The target is a STAS domain-containing protein from Dermacoccus, possibly one domain of it, and the starting design is a 94-residue minibinder. Every structure and outcome here comes from a prediction model, not from measurement.

Target sequence: MAETTRRTHASRSETLATGARLVIDHPVPGREIIIDGPVSARTSDRVRTALHTALAGGDGDLVVHLANAQVWDAAGLGVIVGAHHRAERLGRRLVVADASPRLCRLLAGTRLDRVMNVSGACGYVPLARTA

Starting design: MSERYNLILHIDTEDGSYVEVVEVSEKEVEDPEKLARKAVKKAKKKYPDFDSAIVVIPNEDGIKYLIVFDPDGEIVAAVPPEDAFDEAFEALND

Computed backbone of the complex, before any changes:
């Protein structure tokens, strides 16, 4: 009996092997985090760990900058949504800031923009293009 | 004999991200929310503290259905995202 359950690996060695670089910075530990690079099944472990560690180590809003994040798949989306729900469980609020136009369209297309706390550049996407 | 589809379940927990694939029939896909609820209910037994669950039912051209669940197993988004994941979804099956 084979069950198709696989823990998704996102490690330093996998990042080097894929060529795409994920960089995560903590300008204000526990309150502000910057995710630069791919957010996907291959990087989800690193992204989740960074977000959950920041949520556990601070209070108030956690501001997540995603201007240079590329959400490539449902696993990457799931990690971000999971962090939002984790924040709620901890009595905190995860705020998505500076999302790229593509991420804004993804959040709007999935209607997650009505569930998640999105601020910053997403409000200007309609001004640049109305299609 | 009906056509077969894959239901792909993406579970995010504190401990990690998990993917489960279940082969389903065309008849089951006629009610994708019912199918997704069944899959997530089973997954909650295995991952009772998941932070998110996302059910994806792909077709030849991309994503036919994408359904997002909160930790209580309630649907928070259930839409066919037309172009949202086309390129990234194909890249991830490697």
């Amino acid at each position: 009996m084979a069950e198709t359950t696989r823990r998704t690996h996102a490690s330093r060695s996998e990042t080097l092997a894929t060529g795409a670089r994920l960089v995560i910075d903590h300008p204000v530990p526990g309150r502000e985090i910057i995710i630069d690079g791919p957010v996907s099944a291959r990087t989800s472990d690193r992204v989740r760990t960074a977000l959950h560690t920041a949520l556990a180590g601070g209070d108030g809003d956690l501001v997540v900058h995603l201007a240079n994040a590329q959400v490539w798949d449902a696993a990457g989306l799931g990690v971000i949504v999971g962090a939002h729900h984790r924040a709620e469980r901890l009595g905190r609020r995860l705020v998505v800031a500076d999302a790229s136009p593509r991420l804004c369209r993804l959040l709007a297309g999935t209607r997650l923009d009505r569930v998640m706390n999105v601020s910053g550049a997403c409000g200007y996407v309609p001004l640049a293009r109305t299609a | 004999m009906s056509e077969r589809y894959n239901l792909i379940l993406h579970i995010d927990t504190e401990d990690g991200s998990y993917v489960e694939v279940v082969e389903v029939s065309e008849k089951e896909v006629e009610d994708p929310e019912k199918l997704a609820r069944k899959a997530v209910k089973k997954a909650k037994k295995k991952y009772p503290d998941f932070d998110s669950a996302i059910v994806v039912i792909p077709n030849e051209d991309g994503i036919k259905y994408l359904i997002v669940f909160d930790p209580d197993g309630e649907i928070v988004a259930a839409v066919p995202p037309e172009d949202a994941f086309d390129e990234a979804f194909e890249a991830l099956n490697d």

The binder's second strand runs along the target's N-terminal segment, with Val19 making a backbone hydrogen bond to target Arg6. Binder His10, Ser52 and Ile54 lie against the target helix bearing Ala74, Gly78 and Val81. Nearby, binder Asp12 forms a salt bridge with target Arg48, while Glu14 and Asp51 both pair with target Arg86. Binder Ala77 and Val79 rest on target Leu112 and Thr110, respectively. All edits below are in the binder, and each trial starts from the best design so far.

Q: What happens with Asp15 to Ile, in a loop, and Gly16 to Phe, on the second strand?

A: The variant scores far below the starting design and is dropped. Asp15 loses its hydrogen bond to target Arg7, and both new side chains only graze target Arg48. Binder Glu14 gains a hydrogen bond to target His52, but greasy groups may be a poor fit beside these arginines.

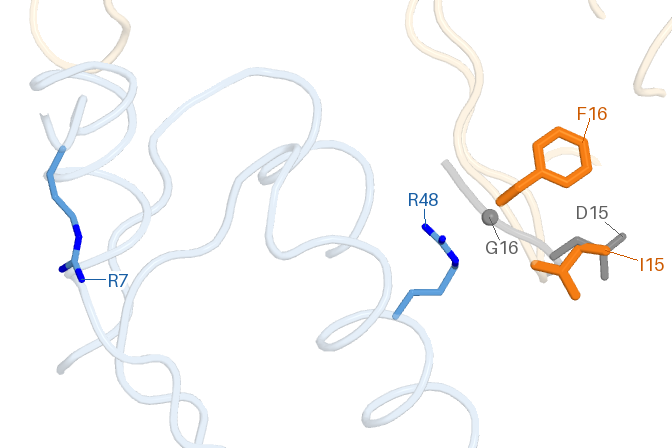
Asp15 to Ile and Gly16 to Phe near target Arg7 and Arg48, with old side chains gray, new ones orange and target residues blue. In every panel, a dashed line is a polar contact in that particular model; the discussion ignores those that don't recur across predictions.

Q: How do Glu20 to Arg, on the second strand, and Asp51 to Tyr, on the third, fare?

A: They score far below the starting design, with no reliable placement on the target. Arginine would remove the like-charge pairing of Glu20 with target Glu3, but tyrosine cannot make Asp51's salt bridges to target Arg86 and Arg89. That loss is a plausible cause, though neither edit is tried alone.

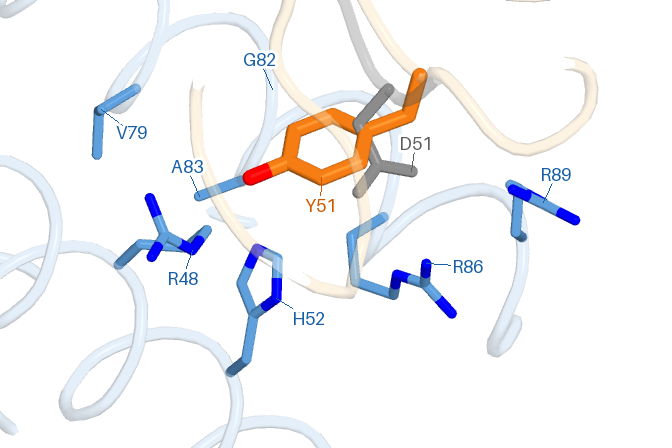
Asp51 to Tyr near target Arg86 and Arg89, with the variant overlaid on the earlier pose.

Q: What about the loop edits Pro71 to Ala and Glu74 to Arg?

A: This pair lands far below the starting design, and its docking is uncertain. Pro71 originally rests on target His85, whereas Glu74 has no lasting contact. Alanine may loosen the loop, and added positive charge may be unwelcome near an arginine-rich face.

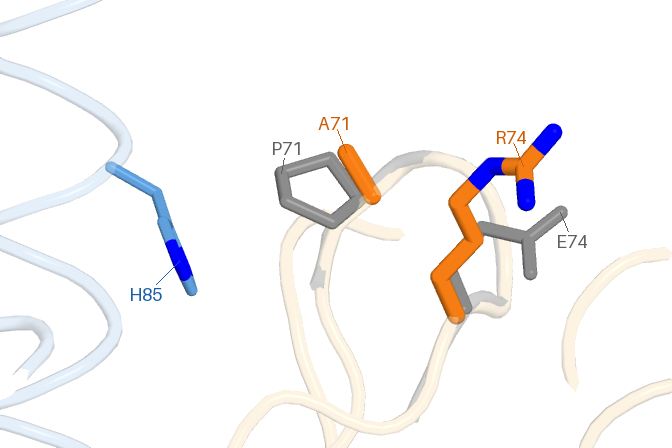
Pro71 to Ala and Glu74 to Arg, overlaid on the earlier pose with target His85.

Q: What follows from Ile54 to Thr, on the third strand, and Val79 to Ile, on the fifth?

A: The result scores far below the starting design, and the model cannot place it confidently. Ile54 covers target Ala74, Leu77 and Gly78, a nonpolar patch that probably suits the smaller, polar threonine less well. Isoleucine also adds bulk where Val79 meets target Thr110.

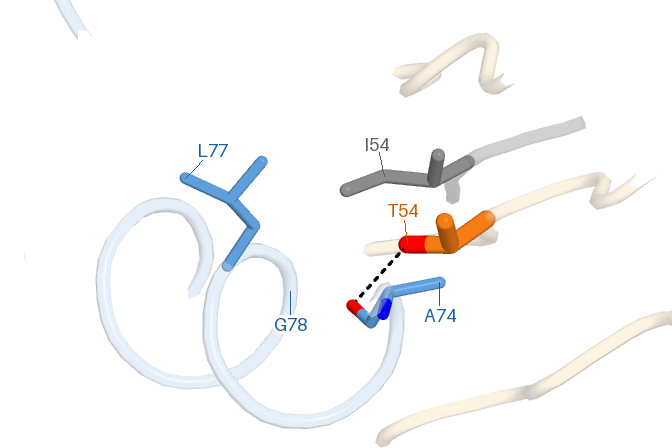
Ile54 to Thr beside target Ala74, Leu77 and Gly78.

Q: How does Gly16 to Glu do together with Phe89 to Met, in the third helix?

A: It scores below the starting design, which stays in place. Glu16 only brushes target Arg48, and position 89 has no persistent contact before or after. Binder Glu14 and Asp15 even gain hydrogen bonds to target His52 and Arg48, respectively, so the contacts do not explain the decline.

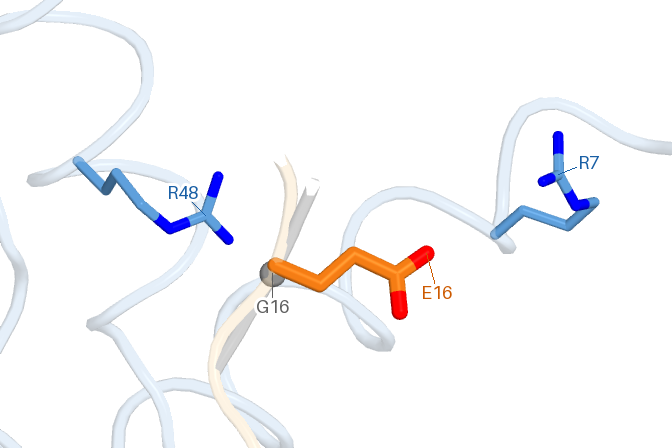
Gly16 to Glu near target Arg7 and Arg48.

Q: What comes of Phe85 to Gln, in a loop, and Ala91 to Met, in the third helix?

A: The pair scores above the starting design and is carried forward. Ala91 has no steady contact, but the longer, flexible methionine reaches target Trp72 and Arg102. Binder Phe89 also settles against target Gly109 and Thr110. The added packing may explain the gain, although Gln85, which like the phenylalanine it replaces stays clear of the target, could contribute indirectly.

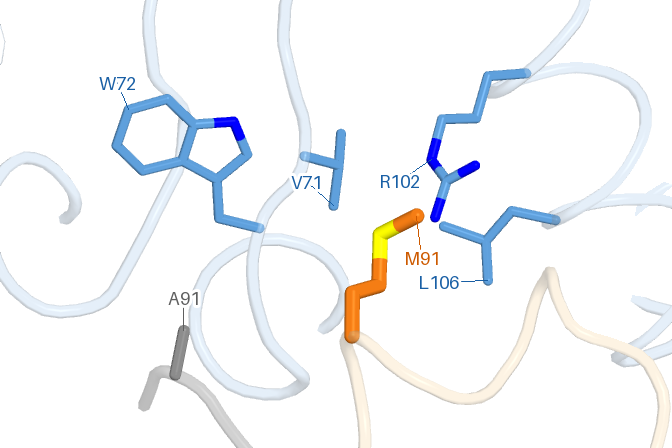
Ala91 to Met near target Trp72, Arg102 and Leu106, with the old binder overlaid on the new pose.

Q: What happens with Val56 to Tyr, on the third strand, and Phe89 to Asn?

A: The design falls far below the best design so far and has no dependable pose. Val56 only just reaches target Ala74, yet a tyrosine ring may be too large there. Asparagine also replaces the nonpolar ring lying on target Gly109 and Thr110 with a small polar group.

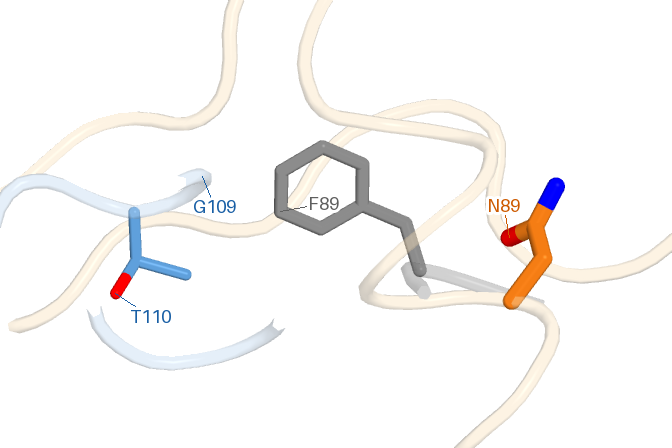
Phe89 to Asn beside target Gly109 and Thr110.

Q: How do Phe89 to Val and Leu92 to Met, both in the third helix, compare?

A: They score below the best design so far and are not kept. Val89 no longer holds against target Gly109 and Thr110. Met92 retains leucine's contacts with target Asp73 and Ala74 but loses target Leu106. Thinner packing along this helix is a likely cost.

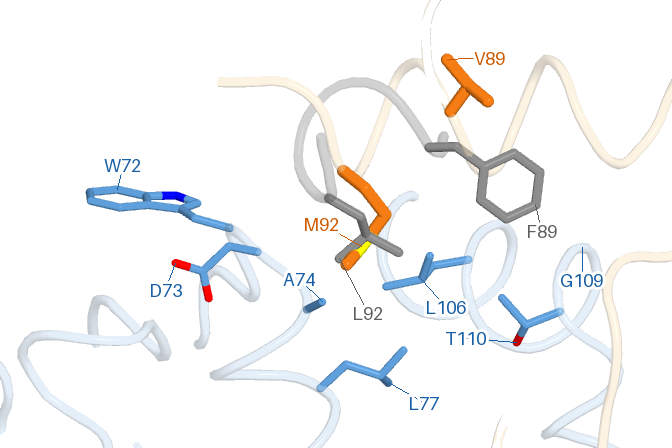
Leu92 to Met and Phe89 to Val near target Asp73, Ala74, Leu106, Gly109 and Thr110.

Q: What about Glu14 to Trp, in a loop, and Val68 to Phe, on the fourth strand?

A: Far below the best design so far is where they score, with the docking unresolved. Tryptophan gives up Glu14's salt bridge to target Arg86, and phenylalanine enlarges a residue already touching target Leu112. Either ring could crowd the interface.

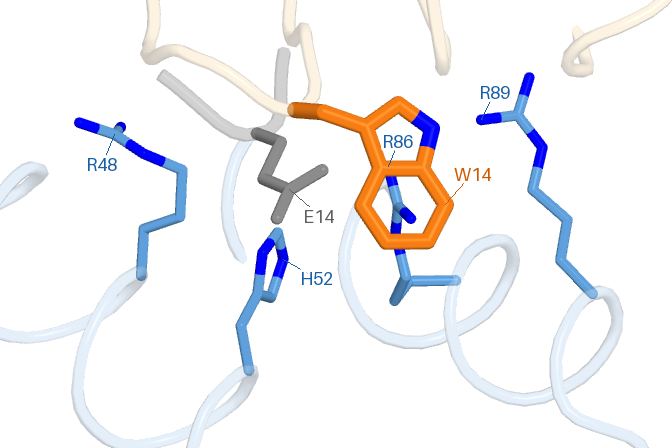
Glu14 to Trp near target Arg48, His52 and Arg86, with the variant overlaid on the earlier pose.

Q: What does Pro71 to Thr do alongside Val79 to Ile?

A: The combination scores far below the best design so far and finds no convincing position. Pro71 at this stage lies against target His85 and Arg89, and Val79 against target Thr110. Both positions have now featured in two steep drops, suggesting a close fit, though always with a second edit.

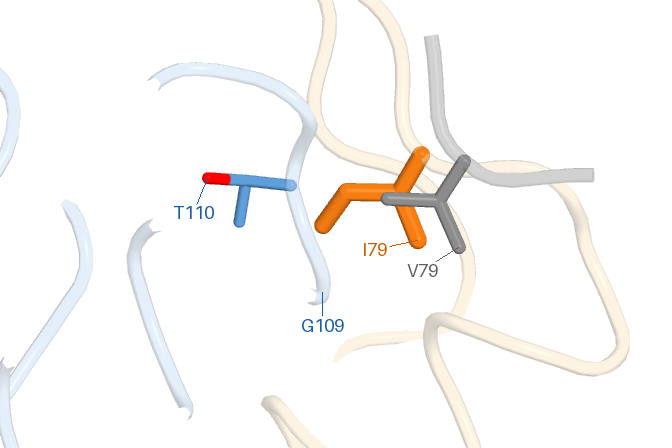
Val79 to Ile beside target Gly109 and Thr110.

Q: How do Tyr18 to Leu, on the second strand, and Phe50 to Glu, in a loop, turn out?

A: They come in far below the best design so far, without a trustworthy pose. Tyr18 only skims target Arg6, and Phe50 has a backbone hydrogen bond to target Arg89. These contacts explain little; the two rings may instead support the binder's own fold.

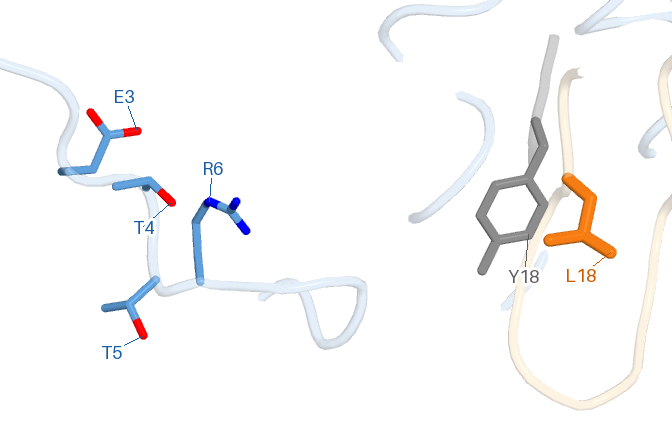
Tyr18 to Leu near target Glu3, Thr4, Thr5 and Arg6.

Q: What follows from Asp15 to Gln and Ser17 to Lys, on the second strand?

A: The variant scores far below the best design so far, and its placement is uncertain. Ser17 hydrogen-bonds to target Arg48, which Asp15 lightly touches. Removing an acid and adding a long, positive side chain beside that arginine probably brings repulsion or crowding.

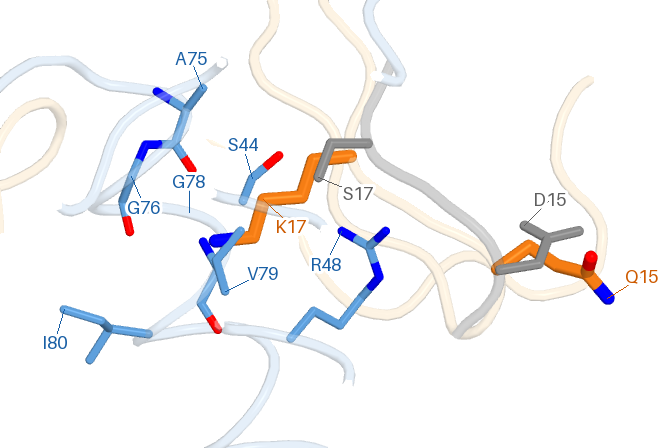
Ser17 to Lys and Asp15 to Gln near target Ser44 and Arg48, with the variant overlaid on the earlier pose.

Q: What about Ser25 to Thr, on the second strand, and Asp94 to Asn, at the C-terminus?

A: This version scores above the best design so far and replaces it. Position 25 has no lasting contact either way, while the neutral Asn94 grazes target Trp72, which the aspartate does not. Binder Asp51 loses its hydrogen bond to target His85, so the contacts offer no clear reason for the gain.

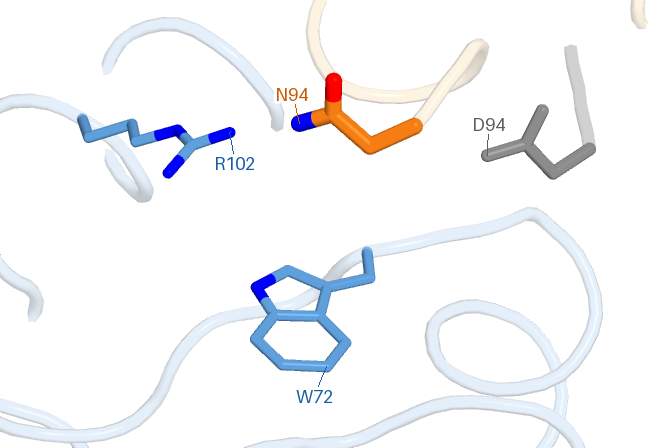
Asp94 to Asn near target Trp72 and Arg102, with the old binder overlaid on the new pose.

Q: How do Glu14 to Ala and Ser52 to Leu, on the third strand, fare?

A: They score far below the best design so far, and no firm pose emerges. Alanine removes the salt bridge to target Arg86. Ser52 fits against target Val81 and hydrogen-bonds to the backbone of target Gly78; leucine lacks the hydroxyl and may hold the two surfaces apart.

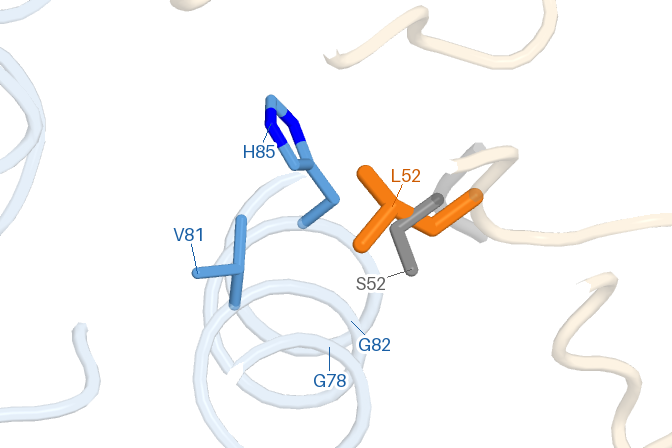
Ser52 to Leu beside target Gly78, Val81, Gly82 and His85.

Q: What happens with Glu14 to Pro and Phe89 to Leu?

A: The pair scores above the best design so far, and both edits are kept. Pro14 still leans on target Arg86, so the salt bridge from this position appears dispensable, and proline may stiffen the loop. Position 89 has no steady contact just before or after this edit. Elsewhere, binder Asp51 regains its bond to target His85, Ala88 meets target Gly109, and Met91 adds a backbone hydrogen bond to target Arg102. The credit cannot be split between the edits.

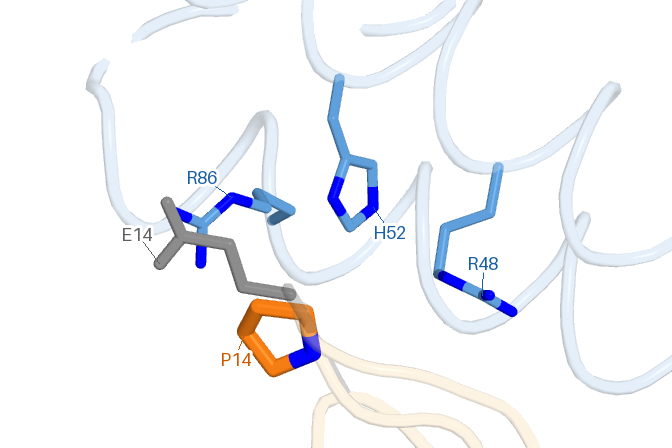
Glu14 to Pro near target Arg48, His52 and Arg86.

Q: What comes of Glu28 to Asn, in the first helix, and Ala78 to Asp, on the fifth strand?

A: They score about level with the best design so far, which is retained. Asn28 loses only a faint touch on target Met1. Asp78 keeps alanine's backbone hydrogen bond to target Arg111 but forms no salt bridge, which may be why little changes.

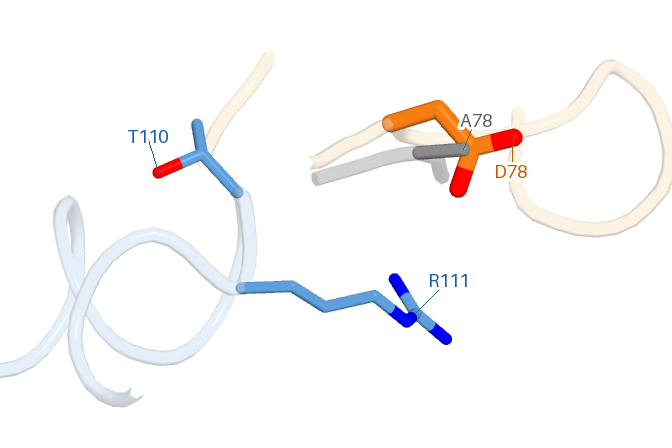
Ala78 to Asp beside target Thr110 and Arg111.

The overall best design carries Glu14 to Pro, Ser25 to Thr, Phe85 to Gln, Phe89 to Leu, Ala91 to Met and Asp94 to Asn. It scores far above the start, with a confidently predicted interface.

Final design: MSERYNLILHIDTPDGSYVEVVEVTEKEVEDPEKLARKAVKKAKKKYPDFDSAIVVIPNEDGIKYLIVFDPDGEIVAAVPPEDAQDEALEMLNN

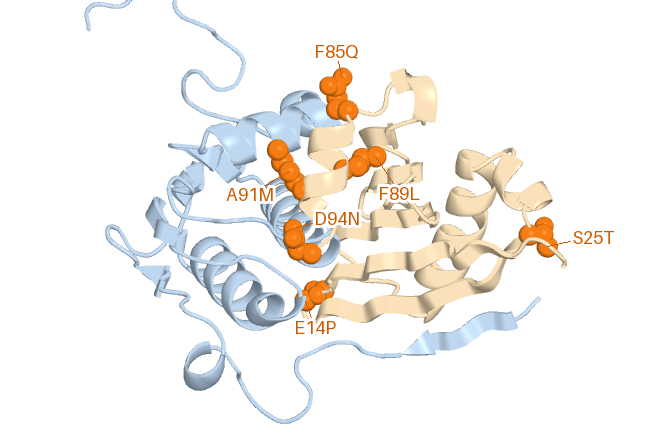
The final complex, with the target pale blue, the binder pale orange and side chains that differ from the start as orange spheres.

For this target, the predictions favor an edge strand whose backbone, at binder Val19, Val21 and Glu23, pairs with target Arg6, Thr4 and Ala2. They favor acids facing the target's arginines: Asp12 at Arg48, Asp51 at Arg86, Asp83 at Arg111 and Glu87 at Arg105. Small hydrogen-bonding side chains suit binder positions 17 and 52, facing target Arg48 and Gly78.

The preferred nonpolar contacts are binder Ile54 on target Leu77 and Gly78, Val68 on target Leu112, Val79 on target Thr110, and Pro14 and Pro71 on target Arg86 and His85, respectively. In the third helix, long nonpolar Met91 and Leu92 cover target Leu106, with neutral Asn94 against target Trp72.

The predictions disfavor extra bulk at binder positions 16, 52, 56, 68 and 79, positive charge near the target's arginines, and loss of Asp51 or Pro71. Because every trial pairs two edits, these preferences for individual positions remain inferences.